# Shaping a nanobody against XisI

The starting design is a 113-residue nanobody, a single antibody domain, set against the XisI protein of Cuspidothrix issatschenkoi. All structures and binding effects described here are computed, not measured.

Target sequence: MDRIETYRNMIRNALKSYLDISYANANIRNRAAFDSESDQYLIISEGWAEKKHLHSCLIHIEIINGKVWIQCDNTEYGVANELMQSGIPKEDIVLGFHEPNVRQYTGFAVA

Starting nanobody: QVQLQESGGGLVQAGGSLRLSCAASGNTFGISYMGWYRQAPGKEREFVAAIYGRGNTIYADSVKGRFTISRDNAKNTVYLQMNSLKPEDTAVYYCASGQNEYWGQGTQVTVSS

In silico complex, binder last:
Amino acid sequence: MDRIETYRNMIRNALKSYLDISYANANIRNRAAFDSESDQYLIISEGWAEKKHLHSCLIHIEIINGKVWIQCDNTEYGVANELMQSGIPKEDIVLGFHEPNVRQYTGFAVA
Amino acid sequence: QVQLQESGGGLVQAGGSLRLSCAASGNTFGISYMGWYRQAPGKEREFVAAIYGRGNTIYADSVKGRFTISRDNAKNTVYLQMNSLKPEDTAVYYCASGQNEYWGQGTQVTVSS
Repeated sequence: MDRIETYRNMIRNALKSYLDISYANANIRNRAAFDSESDQYLIISEGWAEKKHLHSCLIHIEIINGKVWIQCDNTEYGVANELMQSGIPKEDIVLGFHEPNVRQYTGFAVA
Repeated sequence: QVQLQESGGGLVQAGGSLRLSCAASGNTFGISYMGWYRQAPGKEREFVAAIYGRGNTIYADSVKGRFTISRDNAKNTVYLQMNSLKPEDTAVYYCASGQNEYWGQGTQVTVSS
């Protein structure tokens, strides 16, 4: 299995665990949208709290030029750490939700 | 739809300490990223520190070891503890949230020699 297909599997497996999360006092569910052709991997939190529509990106990951870009991460522990623990090298992970000049401080790749 | 309000700025002697607060209100659903930036007169705004998730923190090299970012989730408030302050730390400090979508109006920190 080539390196990128391995990363795709690691991303899908890491994100699937967020589909089973329940939110107290609200009718909110997490939904996955995974597209390997464009390498877009999203978890969306959506639902209602009383009359209020709630809709937010929990996680957005892309694969760009052989690296895993985390474009959005609103998880409790940070999805980058889960990806490293599954075997993706930190030099292949970019915290894309930081502006470019901040990425040098993250310990991950800058691009 | 999210409002950020900084507080805790002021005048302090070099070597002193300050603690900044940033309270978030409004629709904070799905927002876990909070950061501090600063801007000195005539300079570009620069990154200071960020906290995301439950325990992930990052710091600019110029403040590492002197500043500590922390969070109180019950109060939707993020803190910046600034120790060993230097005149170079003089700036307006801004809180940012939502991966820099939302910004506070800033609080002035002045460090005298």

Residues are numbered sequentially along each chain, not by an antibody scheme. In the first binding loop, CDR1, Phe29 rests on the target's Leu54, His55 and Ser56, while Gly30 and Ser32 hydrogen-bond to target Asn74. The nanobody's Tyr33, Tyr52 (CDR2) and Gln99 (CDR3) gather around target Phe97. Its Arg54 forms a salt bridge with target Glu76, and its framework residue Phe47 covers target Val102 and Tyr105.

Each step makes substitutions in the reference, the best nanobody so far, and is compared with it.

## Step 1

Problem: What does Ser32Gly + Glu101Lys do?

Solution: The pair is predicted to be neutral, so the reference stands. Gly32 only grazes target Asn74, to which the serine was hydrogen-bonded, while the nanobody's Gly53 gains a backbone bond to target Glu76. Position 101 in CDR3 has no lasting contact with either charge.

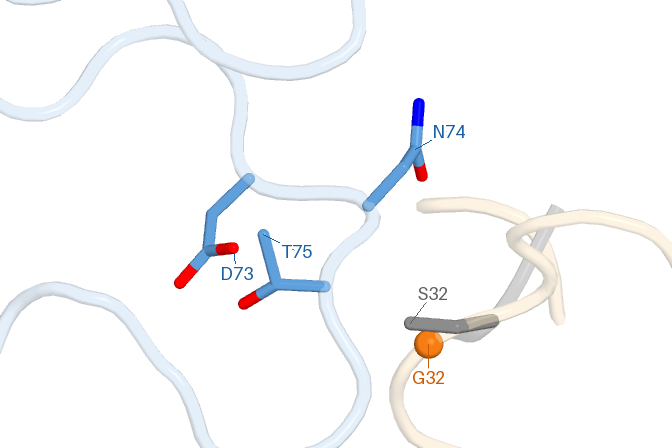
Ser32Gly beside target Asp73, Asn74 and Thr75, with the old side chain gray, the new one orange and target residues blue. Here and below, any dashes link polar atoms that lie close in one sampled model; only those that persist from model to model count as bonds in the text.

## Step 2

Problem: How does Asn56Tyr + Asn100Tyr fare?

Solution: It comes out level in the prediction and is not kept. In CDR2, Tyr56 trades a hydrogen bond to the backbone of target Tyr77 for packing on Gly78. In CDR3, Tyr100 leans on target Glu99, which the asparagine only brushed. The added aromatic surface may just offset the lost bond.

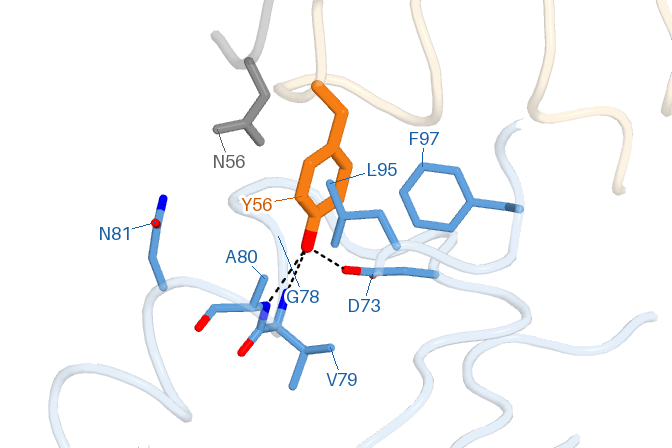
Asn56Tyr near target Gly78, Val79 and Asn81.

## Step 3

Problem: What follows from Asn27Phe + Ile58Leu?

Solution: Predicted affinity holds steady, as does the reference. Phe27 cannot make the asparagine's hydrogen bond to target Lys52 and finds no stable partner. Leu58 keeps target Thr106 but lets go of His98. Neither lost contact appears essential.

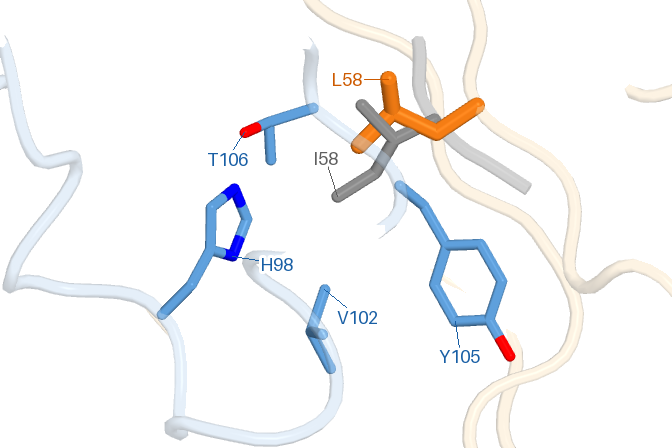
Ile58Leu with target His98, Tyr105 and Thr106.

## Step 4

Problem: What is the effect of Tyr33Glu + Ile58Pro?

Solution: The variant ties with the reference in silico and is set aside. Glu33 still lies against target Phe97 and His98, without the tyrosine's hydrogen bond to His98. Pro58 meets target Tyr105 and Thr106. The nanobody shifts position, with its Tyr52 gaining a bond to target Asp73, so gains and losses may balance.

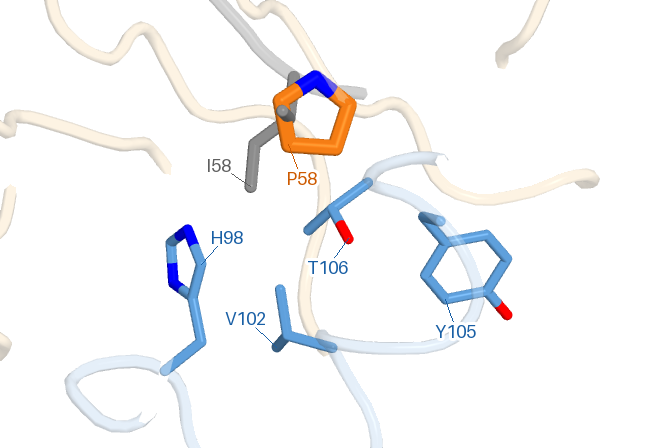
Ile58Pro with target His98, Tyr105 and Thr106.

## Step 5

Problem: What does Asn56His do alone?

Solution: It is predicted to be neutral and is not adopted. Histidine preserves the bond to the backbone of target Tyr77 and adds one to Asn81. That addition may be worth little because polar groups give up bonds to water when they pair.

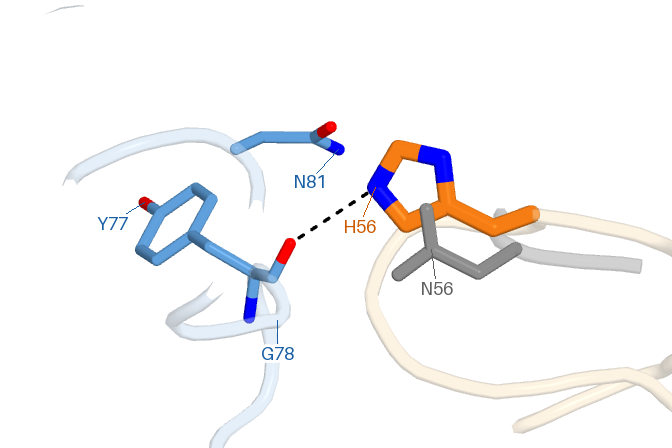
Asn56His with target Tyr77, Gly78 and Asn81.

## Step 6

Problem: How does Asn27Trp + Gly53Gln compare?

Solution: By the model, it is about as likely to bind as the reference, which stays. Trp27 exchanges the bond to target Lys52 for packing on Ala49 and Leu54, and Gln53 settles against target Glu76. The nanobody's Phe29 meanwhile leaves target Leu54 and Ser56, so the tryptophan may replace packing more than add to it.

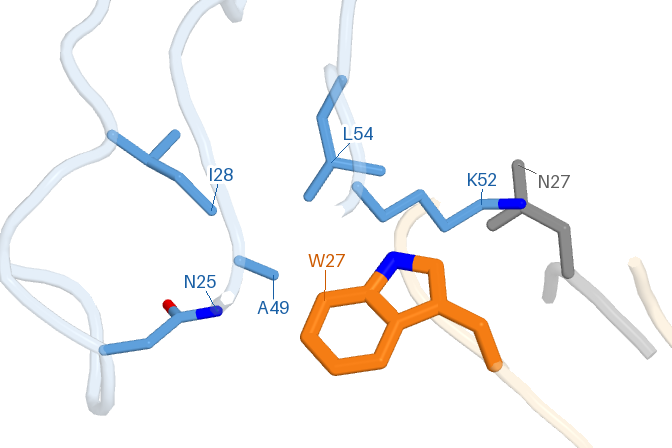
Asn27Trp with target Ala49, Lys52 and Leu54.

## Step 7

Problem: What does Ser32Gly do by itself?

Solution: Predicted affinity is essentially unchanged, and the serine remains. Glycine loses the packing on target Asn74 but keeps the hydrogen bond, which needs only backbone. The side chain seems dispensable in this pose.

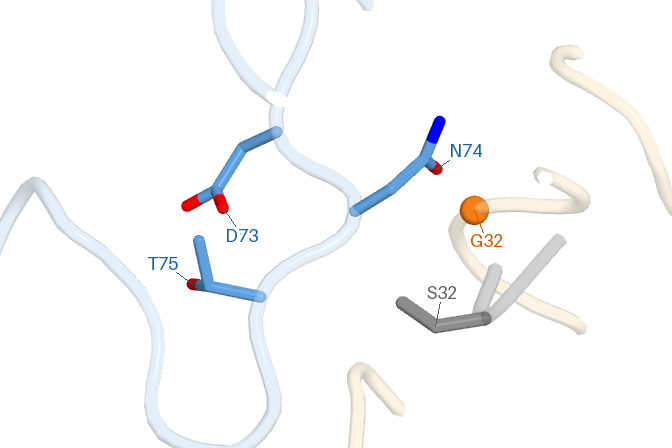
Ser32Gly with target Asp73, Asn74 and Thr75.

## Step 8

Problem: What comes of Ser32Tyr + Tyr52Ile?

Solution: The pair underperforms badly in silico and is dropped. No reliable binding position emerges, so new contacts cannot be read. A tyrosine may crowd target Asn74 where serine fitted, or isoleucine may poorly replace the ring against target Phe97. The two effects cannot be separated.

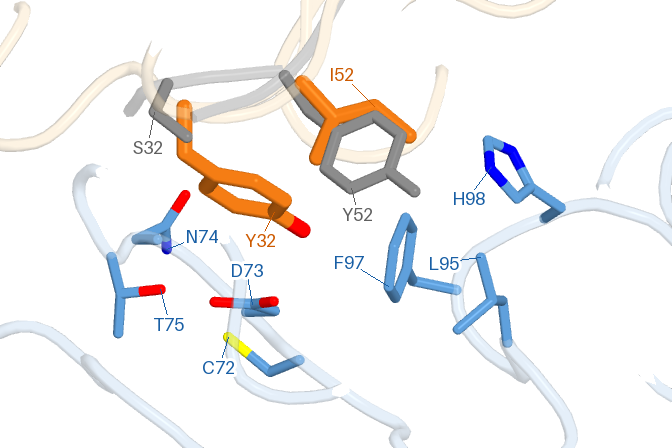
Ser32Tyr + Tyr52Ile laid onto the reference pose, near target Asn74, Leu95 and Phe97.

## Step 9

Problem: How does Thr28Trp + Gly55Asp fare?

Solution: It comes out ahead in the prediction and becomes the reference. Thr28 had no steady partner, whereas the broad ring of Trp28 covers target Ala26, Ala49 and Leu54, a nonpolar patch. Asp55 loses the glycine's faint touch on target Glu76. The tryptophan is the likelier contributor, though neither substitution is tested alone.

The pose also moves. The nanobody's Tyr52 now nestles among target Asp73, Gly78, Ala80, Leu95 and Phe97, hydrogen-bonding to Asp73 and the backbone of Val79 and Ala80.

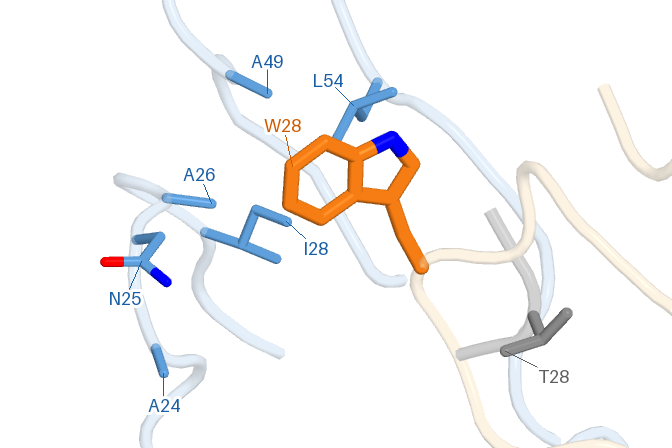
Thr28Trp with target Ala26, Ala49 and Leu54, the old binder laid onto the new pose.

## Step 10

Problem: What does Phe29Tyr + Gly30Lys + Tyr52Asn do?

Solution: Predicted affinity falls, and the reference is retained. Tyr29 loses the phenylalanine's packing on target Tyr23, Ser45, Ser56 and Leu58. Lys30 lacks the glycine's backbone bond to target Asn74. Asn52, probably too short to fill the tyrosine's pocket, merely skims target Glu76 and Tyr77. Any of these losses could contribute.

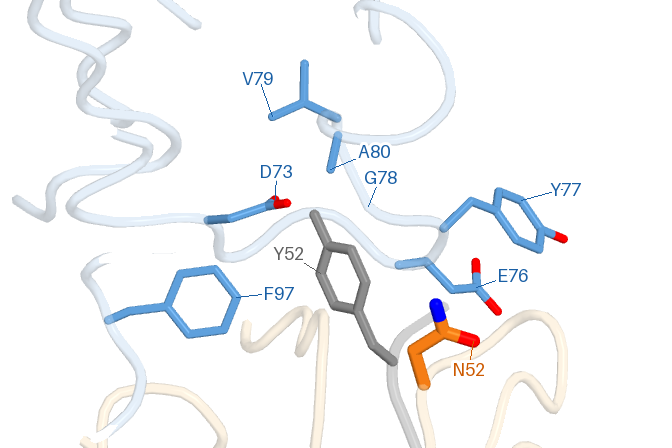
Tyr52Asn with target Asp73, Glu76, Tyr77 and Phe97.

## Step 11

Problem: What is the effect of Tyr52Phe?

Solution: It is predicted to be deleterious, so tyrosine stays. Phenylalanine packs on target Leu95 and Phe108 but makes none of the hydrogen bonds to Asp73, Val79 and Ala80. Only a hydroxyl has been removed, which suggests that this group anchors the ring in a partly polar pocket.

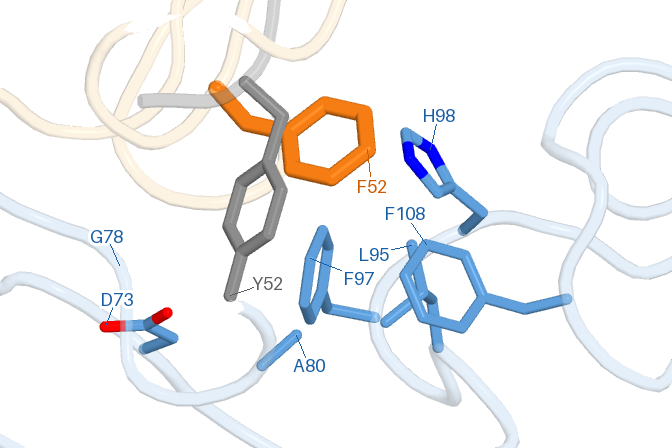
Tyr52Phe with target Asp73, Ala80, Leu95 and Phe108.

## Step 12

Problem: How does Asn56Ser compare?

Solution: It performs on a par with the reference in silico and is not kept. In this pose the asparagine only grazes target Phe108, and serine only grazes Asn81, so little is at stake.

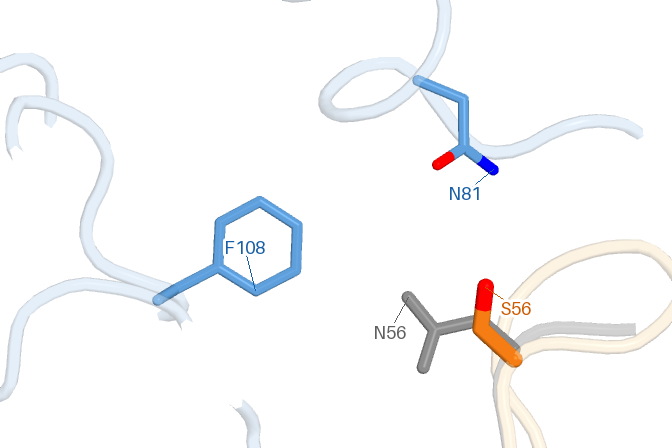
Asn56Ser with target Asn81 and Phe108.

## Step 13

Problem: What follows from Ile31Met in CDR1?

Solution: The prediction is a draw, leaving the reference in place. Both side chains sit at the edge of the interface near target Thr75, and the more flexible methionine finds no firm packing.

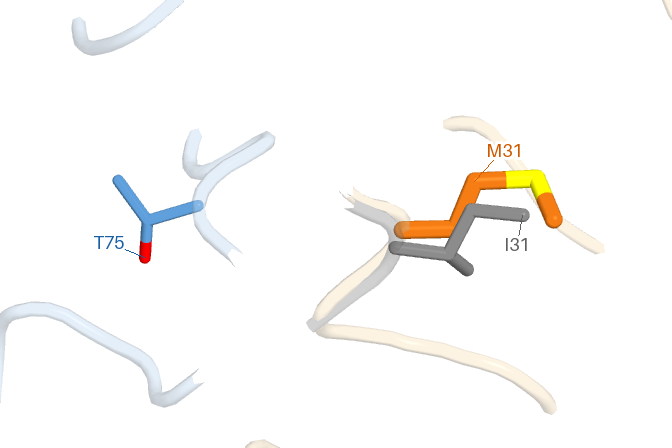
Ile31Met beside target Thr75.

## Step 14

Problem: What does Tyr33Glu do alone?

Solution: Predicted affinity rises, and this becomes the reference. Glutamate packs on target Phe97 and His98, just as tyrosine did, so the local contacts do not explain the gain. Elsewhere, the nanobody's Trp28 moves from target Ala26 and Ala49 to Tyr23 and Ile28, and bonds to Ser45. The substitution was part of a neutral pair in step 4, so its value may depend on the surrounding sequence.

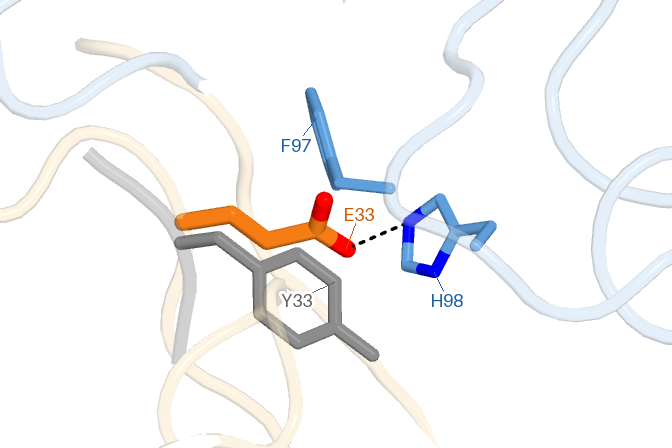
Tyr33Glu with target Phe97 and His98.

## Step 15

Problem: What comes of Ile31Val + Gly53Arg + Ile58Leu?

Solution: By the model, this variant is far less likely to bind, and it is discarded. It has no dependable pose. Ile31Val is a mild change at the rim, and Leu58 was tolerated in step 3. Suspicion falls on arginine, which may not fit where Gly53 lies close to target Glu76, Tyr77, Gly78 and Asn81. Glutamine was accommodated there in step 6, but before the pose moved.

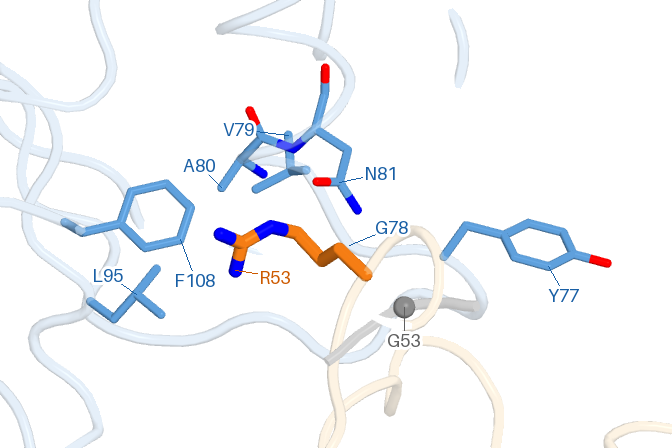
Gly53Arg laid onto the reference pose, near target Tyr77, Gly78 and Asn81.

## Step 16

Problem: How does Ser32Gly + Asn56His + Gly98Thr fare?

Solution: It outperforms the reference by a wide margin in silico and replaces it. Gly32 swaps the serine's bonds to target Asp73 and Thr75 for a backbone bond to Asn74. His56 leaves target Asn81 to pack on Thr106 and Phe108 and bond to the Thr106 backbone. Thr98 in CDR3 only brushes target Phe97 and His98.

The histidine's new seat is a plausible source of the gain, but no substitution can be credited alone. Ser32Gly and Asn56His were each neutral in the starting design, and Gly98Thr is never isolated.

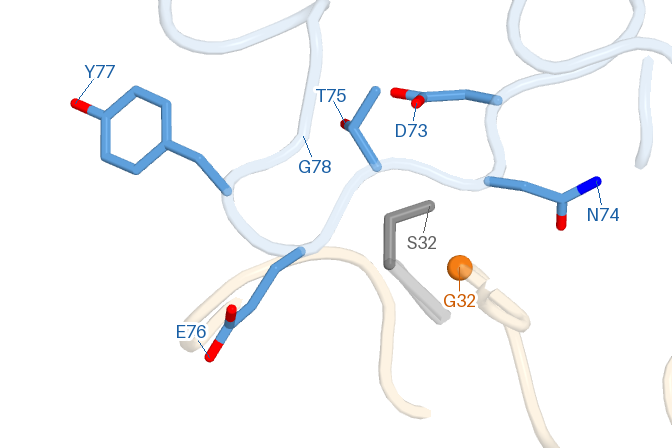
Ser32Gly with target Asp73, Asn74 and Thr75.

## The resulting design

The best design overall carries Thr28Trp + Ser32Gly + Tyr33Glu + Gly55Asp + Asn56His + Gly98Thr. It comes out far ahead of the start in the prediction, with a confidently modelled interface.

Final nanobody: QVQLQESGGGLVQAGGSLRLSCAASGNWFGIGEMGWYRQAPGKEREFVAAIYGRDHTIYADSVKGRFTISRDNAKNTVYLQMNSLKPEDTAVYYCASTQNEYWGQGTQVTVSS

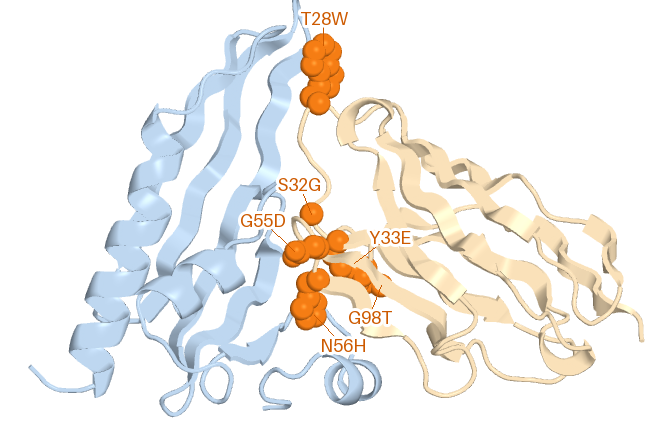
The final complex, target pale blue and binder pale orange, with side chains that differ from the start as orange spheres.

## What XisI wants from a binder

The predictions favor tyrosine at nanobody position 52, with its ring against target Leu95 and Phe97 and its hydroxyl available to Asp73 and the Val79 and Ala80 backbone. They also favor aromatic residues in CDR1: Trp28 over target Ala26, Ala49 and Leu54, and Phe29 beside it. Glutamate is preferred to tyrosine at position 33, for unclear reasons.

As a combination, the predictions favor glycine at 32 beside target Asn74, histidine at 56 against target Thr106 and Phe108, and threonine at 98. The nanobody's hydrophobic Phe47 and Ile58 cover target Tyr105, while its Arg54, Asn73 and Gln99 supply hydrogen bonds along the target's stretch from Asp73 to Tyr77.

The clearest thing to avoid is losing the Tyr52 hydroxyl. Tyrosine at 32 and arginine at 53 are also suspect, though each appears only alongside other substitutions. The changes tried at 27, 100 and 101 bring no predicted gain.